Substitutions in a minibinder against 4a-hydroxytetrahydrobiopterin dehydratase

The binder covered a mostly helical surface of 4a-hydroxytetrahydrobiopterin dehydratase from Alphaproteobacteria, a strip of hydrophobic side chains bordered by charged ones. All structures and outcomes here came from comparing computed models, not from measurements.

Target sequence: MESGSSSVLPPGWSGDERRIAKIFTFASFPQAIAFMVEVAFFCEAANHHPDWTNTYRRVSVELTTHDAGRVTEKDLRLARHMDEVHGRLTGR

Starting 68-residue minibinder: MSARERFVERAARRFKKAYIQNQLTEKDLREAILIFLRKRAALEGWSEKKVEELFREIVKRTKELLAS

Computed backbone of the complex, before any changes:
Amino acid sequence: MESGSSSVLPPGWSGDERRIAKIFTFASFPQAIAFMVEVAFFCEAANHHPDWTNTYRRVSVELTTHDAGRVTEKDLRLARHMDEVHGRLTGR
Amino acid sequence: MSARERFVERAARRFKKAYIQNQLTEKDLREAILIFLRKRAALEGWSEKKVEELFREIVKRTKELLAS
């Protein structure tokens, strides 16, 4: 298996091999809340949770796997899920 | 507990948490629940009637959990 230390940033995410981040913007505050609730179902099923903060129509997200001290496939799967949910809610 | 009852309970617990953590108004809570349900309805093929029923159930259960 190839060493996974290279660029693993999903499109639209910032950061490095230790931590990735993205700010999601929504058309309304309730839409931002609905996004977080939908993602929370996935987080429970995956047993993996983001460090995130909601400010009005924005959700600021940071992902890392604390036990590993780095970004892992769990973080990348959650990032893809968040991008999917955001796209469905915003029509992009 | 049925699959429907389990879904309602899990959603209500999440909306209770969001309500407390984000200091939602009741109006924002109801709107967020509806947005969530309409997204799921598009994926699951739910009728408008089912969406309305789940909306009432989740709102009711969320309020019950907030009062306890």
């Amino acid at each position: 298996m190839e060493s996974g230390s290279s660029s693993v940033l999903p499109p639209g995410w910032s950061g490095d091999e230790r931590r990735i981040a993205k700010i999601f913007t929504f058309a309304s505050f309730p839409q931002a809340i609905a996004f977080m609730v939908e993602v929370a179902f996935f987080c429970e099923a995956a047993n993996h949770h983001p460090d995130w903060t909601n400010t009005y129509r924005r959700v600021s997200v940071e992902l890392t796997t604390h036990d590993a001290g780095r970004v892992t496939e769990k973080d990348l799967r959650l990032a893809r899920h968040m991008d999917e949910v955001h796209g469905r809610l915003t029509g992009r | 507990m049925s699959a429907r009852e389990r879904f309602v309970e899990r959603a209500a617990r999440r909306f209770k948490k969001a309500y407390i953590q984000n200091q939602l108004t009741e109006k924002d809570l109801r709107e967020a629940i509806l947005i969530f349900l309409r997204k799921r309805a598009a994926l699951e093929g739910w009728s408008e009637k089912k969406v309305e029923e789940l909306f009432r159930e989740i709102v009711k259960r969320t309020k019950e959990l907030l009062a306890s």

The binder's first helix lay along target Phe29, Ile33, Val37, Ala40, Phe41 and Glu44. Its second helix covered Pro30, Ala34 and Glu38 and reached Arg88 and Leu89. Every substitution below was made in the binder, on the best design so far, called the current lead.

The first step was Phe7→Leu/Ile35→Phe/Leu43→Trp. Phe7 had touched target Phe41, Ile35 had covered Pro30, Gln31 and Ala34, and Leu43 had met Arg88. The substitutions were predicted to impair binding greatly. Leu7 and Trp43 kept the same partners, but Phe35 traded Pro30 and Ala34 for Leu89, suggesting that a ring fitted this spot less well than isoleucine.

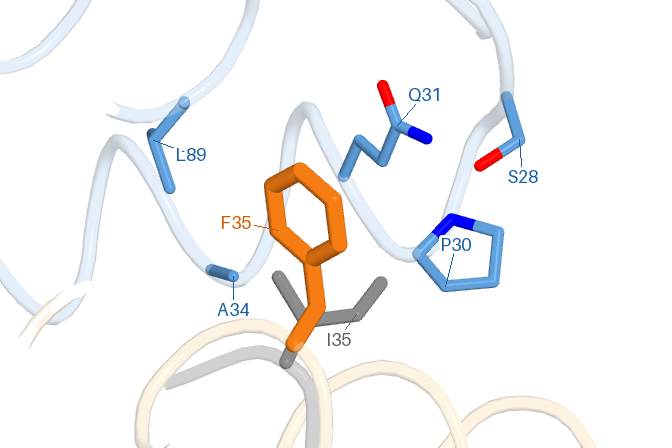
Ile35→Phe near target Pro30, Gln31, Ala34 and Leu89, with the old side chain gray, the new one orange and target residues blue. Throughout, dashed lines are the polar contacts of just the one model drawn; some don't hold up in repeat predictions, and the text doesn't count them.

Next came Arg14→Ile/Asp28→Glu/Arg40→Tyr. Arg14 and Arg40 had formed salt bridges with target Glu44 and Glu38 respectively, while Asp28 had touched Pro30. The variant scored far below the starting design. Ile14 lay against target Val37, Ala40 and Phe41, Glu28 moved to Phe29, and Tyr40 found no lasting partner. Losing both charge pairs was a plausible cause.

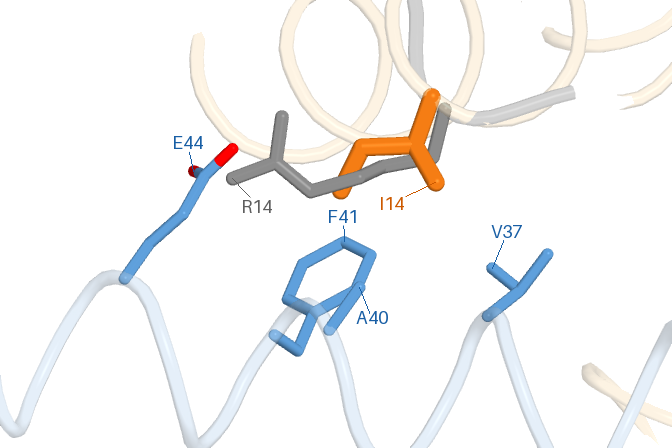
Arg14→Ile beside target Val37, Ala40, Phe41 and Glu44.

Phe15→Leu/Leu24→Gly/Ile35→Gly changed the residues resting on target Ile33 and Val37, on Phe29 and Ile33, and around Ala34, respectively. The result was much less likely to bind, by the model, and could not be placed reliably. Glycine has no side chain to bury and loosens helices, so both packing and fold may have suffered.

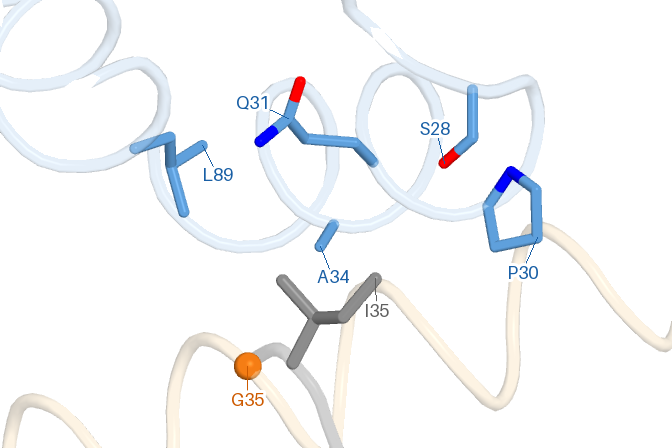
Ile35→Gly laid onto the earlier pose, near target Pro30, Gln31 and Ala34.

In Asp28→Ala/Glu31→Leu, both original acids had leaned on target Pro30. The predicted effect was strongly negative, and the binder's position became uncertain. Those contacts alone did not explain so large a loss, though this edge may have preferred polar side chains.

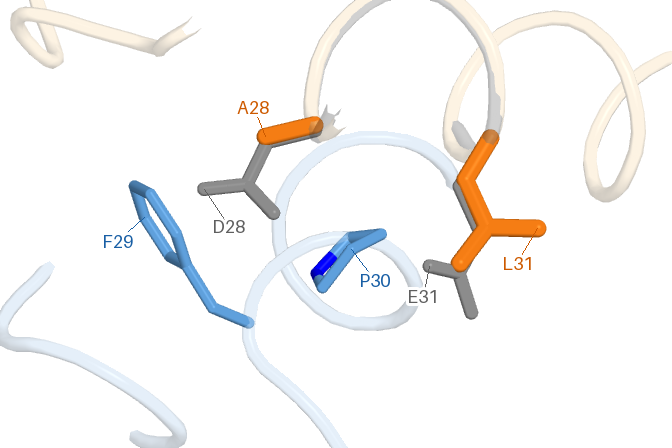
Asp28→Ala/Glu31→Leu overlaid on the earlier pose, beside target Phe29 and Pro30.

The following step was Phe15→Tyr/Glu31→Phe/Phe36→Arg. Phe15 had covered target Ile33 and Val37, Glu31 had met Pro30, and Phe36 had spanned Val37, Glu38 and Phe41. This was a far poorer predicted binder, with no dependable arrangement on the target. Burying a charge at position 36 was probably costly, although the other substitutions could have contributed.

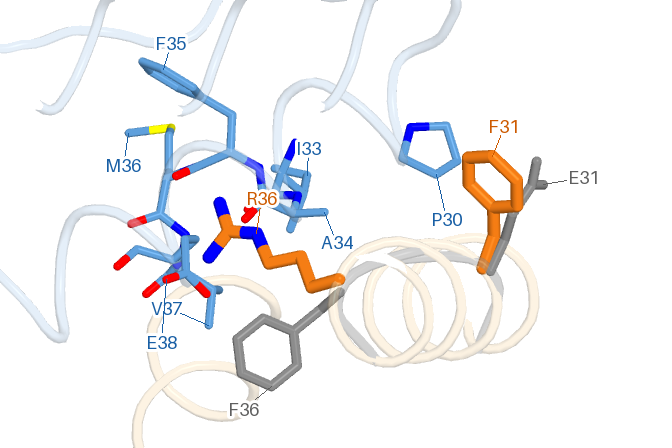
Glu31→Phe/Phe36→Arg laid onto the earlier pose, with target Pro30, Ile33, Val37 and Glu38.

Arg14→Ala/Ala32→Val replaced the arginine paired with target Glu44 and an alanine tucked against Pro30 and Ile33. It scored far below the current lead. Val32 added target Ala34, but Ala14 touched only Phe41. Elsewhere, binder Phe7, Arg10 and Leu24 lost their respective links to Phe41, Glu44 and Ile33. Such scattered losses suggested that the binder had shifted, perhaps wedged outward by valine.

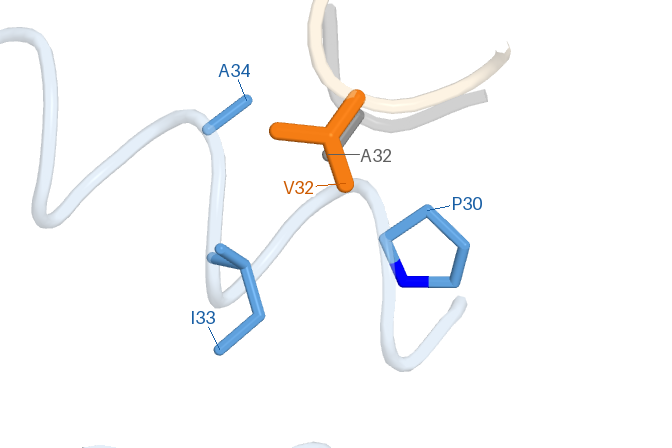
Ala32→Val against target Pro30, Ile33 and Ala34.

Ala18→Trp/Leu24→Phe enlarged residues that had both touched target Ile33, with Leu24 also meeting Phe29. It was predicted to impair binding severely. No trustworthy pose emerged, possibly because the rings needed more room than this end of the interface offered.

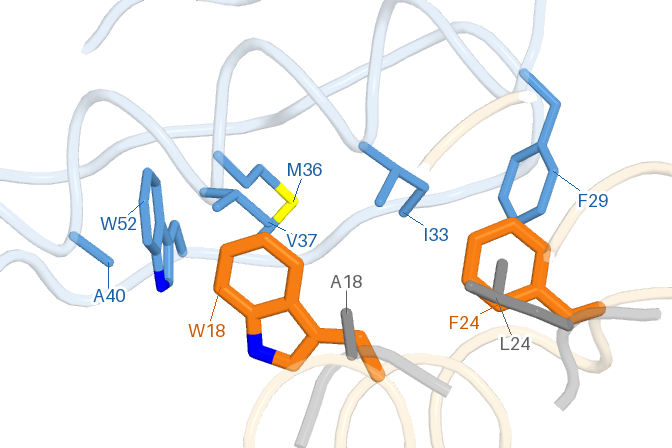
Ala18→Trp/Leu24→Phe overlaid on the earlier pose, near target Phe29, Ile33, Met36 and Trp52.

Then came Asn22→Ala/Asp28→Glu/Leu34→Asp. Asn22 had touched target Phe29 and Ile33, Asp28 had touched Pro30, and binder Leu34 had no regular partner on the target. The predicted effect was positive, and this variant became the current lead. Ala22 kept Phe29, Glu28 reached both Phe29 and Pro30, and Asp34 stayed out of contact. Glutamate's longer reach or the removal of a polar amide may have helped, but neither was isolated, and Glu28 had also appeared in a much poorer variant.

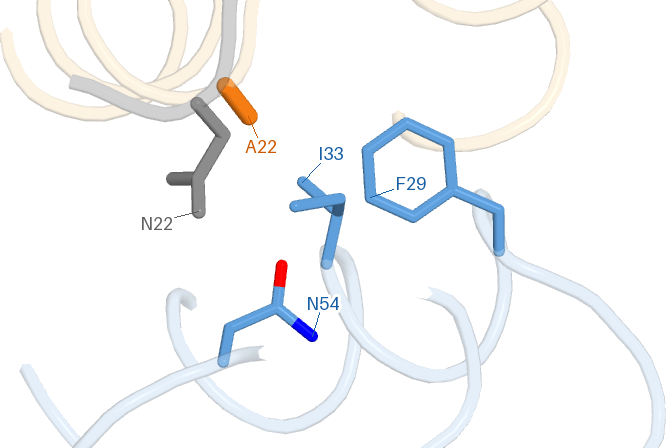
Asn22→Ala near target Phe29, Ile33 and Asn54.

Arg14→Leu/Ile20→Gln followed. In the current lead, Arg14 had lain across target Val37, Ala40 and Phe41 while pairing with Glu44, and Ile20 had made no persistent target contact. The variant was a better predicted binder and was carried forward. Leu14 kept the hydrophobic partners without the salt bridge, and binder Phe15 regained a contact with target Ile33. Packing thus seemed more important than charge at position 14, though Gln20 may have played a part.

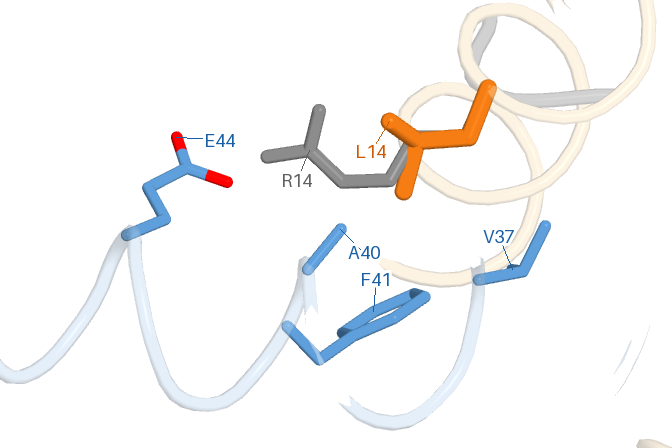
Arg14→Leu beside target Val37, Ala40, Phe41 and Glu44.

Leu14→Tyr/Lys39→Tyr replaced that leucine on target Val37, Ala40 and Phe41, along with a lysine that had touched Arg88 and Leu89 and hydrogen-bonded to the Arg88 backbone. The pair was predicted to improve binding and joined the current lead. Tyr14 preserved the packing and added a hydrogen bond to target Glu44. Tyr39 spread over target Glu38, Val85, Arg88 and Leu89, while binder Arg40 settled against Glu38. Either tyrosine could have helped, since a broad ring with a polar tip suits a hydrophobic patch with a charged rim.

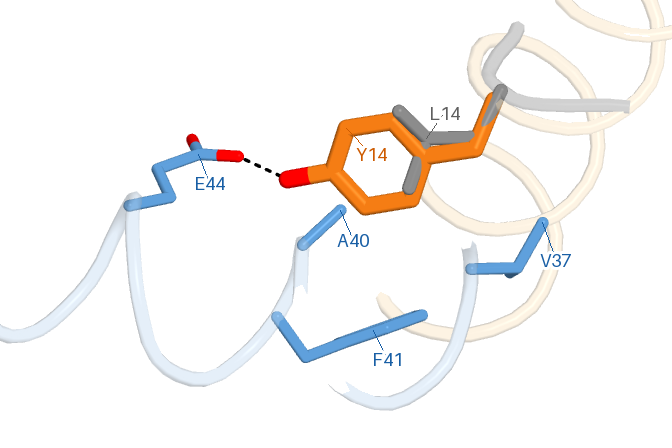
Leu14→Tyr with target Val37, Ala40, Phe41 and Glu44.

Phe15→Tyr/Glu31→Arg revisited the ring on target Ile33 and Val37 and the acid on Pro30. By the model, this variant was far less likely to bind, and its placement was unresolved. A hydroxyl among nonpolar neighbors may have been unfavorable, as may the charge reversal. Both variants containing Tyr15 also replaced Glu31, so the effects could not be separated.

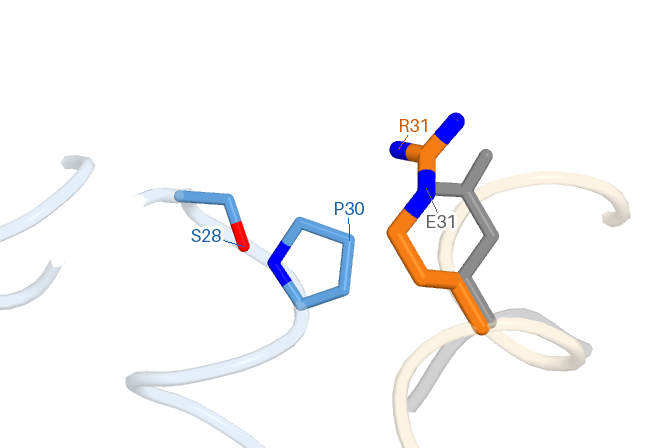
Glu31→Arg laid onto the earlier pose, near target Ser28 and Pro30.

In Arg10→Tyr/Tyr39→Lys, the old arginine had touched target Phe41 and paired with Glu44, and the old tyrosine had covered Glu38, Val85, Arg88 and Leu89. The variant scored far below the current lead. Tyr10 kept only Phe41, and binder Tyr14 also lost its bond to Glu44. Lys39 paired with target Glu38 but left Val85 and brought a positive charge near Arg88. The new salt bridge apparently could not offset that repulsion and the lost contacts.

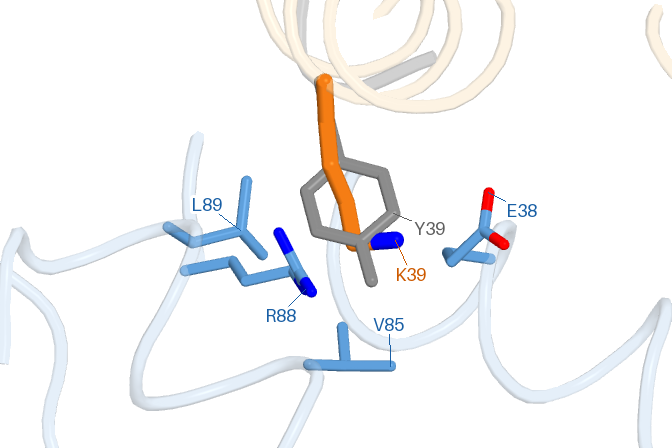
Tyr39→Lys among target Glu38, Val85, Arg88 and Leu89.

Ala22→Leu/Leu43→Ala altered opposite ends of the interface, where Ala22 had met target Phe29 and Leu43 had met Arg88. The predicted effect was roughly neutral, and the current lead was retained. Leu22 additionally reached target Asn54, Ala43 only grazed Arg88, and binder Phe36 picked up Ala34. Either both positions were tolerant, or a gain and a loss cancelled.

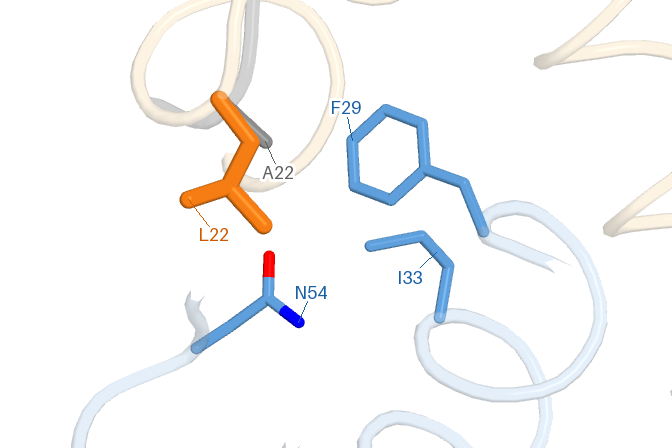
Ala22→Leu near target Phe29, Ile33 and Asn54.

The next step was Ile35→Thr/Arg40→Gln. Ile35 had covered target Pro30, Gln31 and Ala34, and Arg40 had formed a salt bridge with Glu38. This was a much poorer predicted binder. Thr35 lost Pro30 and Gln40 offered Glu38 only a hydrogen bond, while binder Phe15 and Leu43 came away from Ile33 and Arg88. Reduced hydrophobic cover and the missing charge pair were both likely contributors.

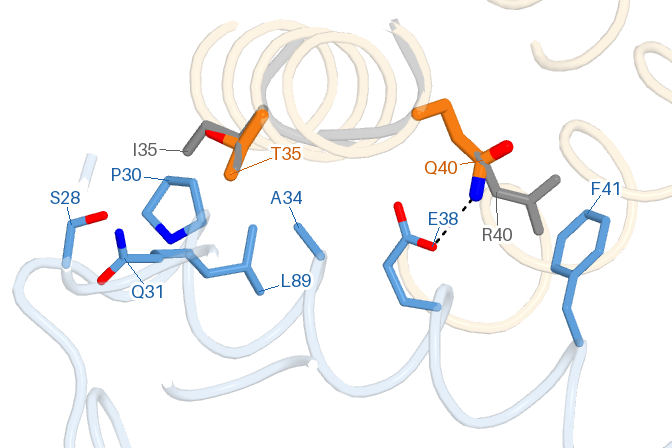
Ile35→Thr/Arg40→Gln with target Pro30, Gln31, Ala34 and Glu38.

Arg10→Ser/Tyr14→Lys/Phe36→Pro changed residues that had surrounded target Phe41, with Arg10 and Tyr14 also holding Glu44. The predicted effect was sharply negative, leaving no credible pose. Proline probably disrupted the second helix, on top of the loss of aromatic packing.

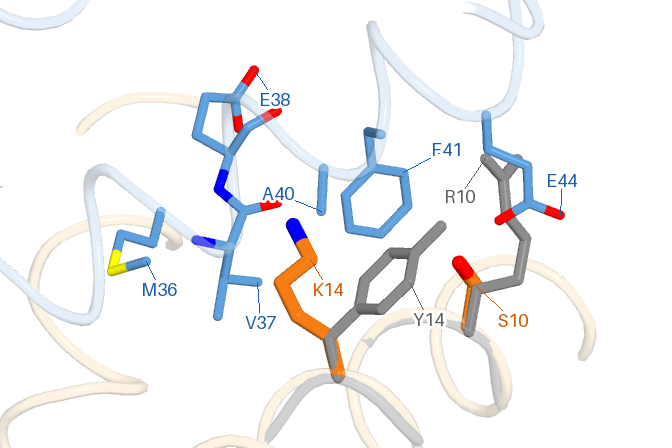
Arg10→Ser/Tyr14→Lys overlaid on the earlier pose, beside target Val37, Ala40, Phe41 and Glu44.

Phe15→Met/Phe36→Ile replaced the ring on target Ile33 and Val37 and the ring on Val37, Glu38 and Phe41. It was predicted to impair binding greatly. Met15 had no stable contact with the target, and Ile36 reached only Val37. Hydrophobic character alone seemed insufficient without the size and shape of phenylalanine.

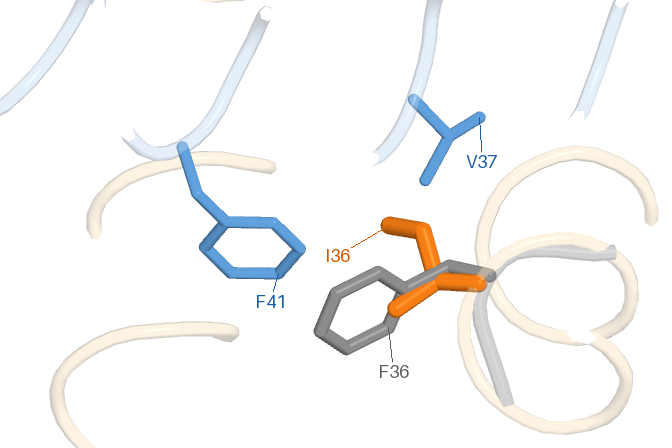
Phe36→Ile near target Val37 and Phe41, with the old binder laid onto the new pose.

Tyr14→Arg/Ala22→Asn restored two starting residues. Tyr14 had covered target Val37, Ala40 and Phe41 and bonded to Glu44, and Ala22 had touched Phe29. The variant scored far below the current lead and could not be positioned with confidence. This suggested that at least one of Tyr14 and Ala22 mattered, but the contacts did not explain why residues accommodated at the start now cost so much.

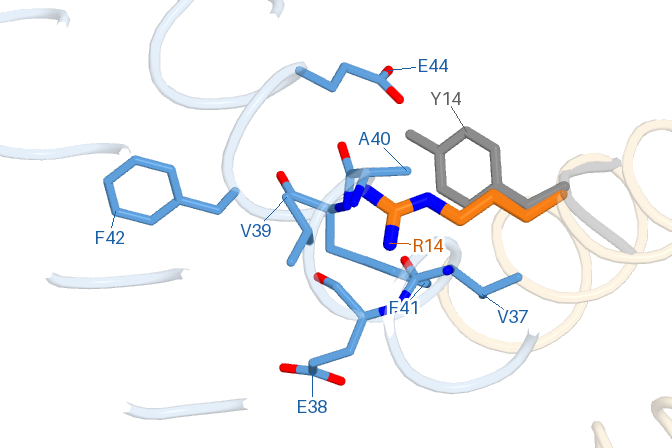
Tyr14→Arg laid onto the earlier pose, with target Val37, Ala40, Phe41 and Glu44.

The best design overall was the one reached with Leu14→Tyr/Lys39→Tyr. Relative to the start it carried Arg14→Tyr/Ile20→Gln/Asn22→Ala/Asp28→Glu/Leu34→Asp/Lys39→Tyr, and it was a far better predicted binder, with a confidently modelled interface.

Final sequence: MSARERFVERAARYFKKAYQQAQLTEKELREAIDIFLRYRAALEGWSEKKVEELFREIVKRTKELLAS

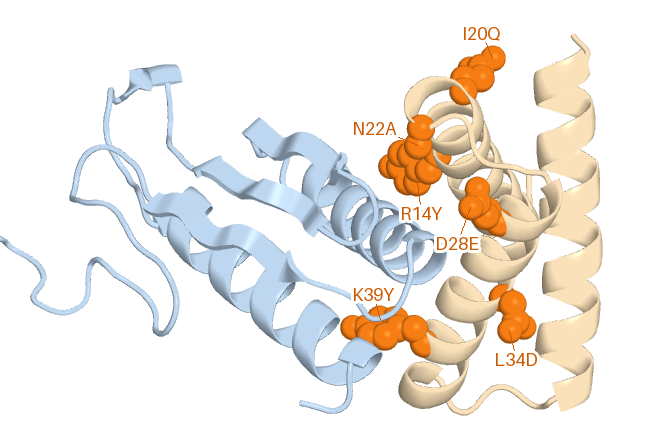
The whole final complex, with the target pale blue, the binder pale orange and side chains that differ from the start as orange spheres.

Because substitutions always came in groups, the preferences of single positions remained inferences. The predictions favored a close-fitting hydrophobic center, with binder Phe15 and Phe36 over target Ile33, Val37 and Phe41, Ile35 beside Pro30 and Ala34, Leu24 on Phe29, and small side chains at binder positions 18 and 32. Where hydrophobic surface met charge, they favored tyrosine at binder positions 14 and 39. Around the rim, they favored binder Arg10 and Arg40 opposite target Glu44 and Glu38, and glutamates at positions 28 and 31 beside target Pro30. Binder positions 22 and 43 appeared to accept either alanine or leucine. The predictions went against variants that put charged or polar groups in the center, crowded the small positions, removed the central rings, gave up the Arg10 or Arg40 salt bridge, or placed glycine or proline in the second helix.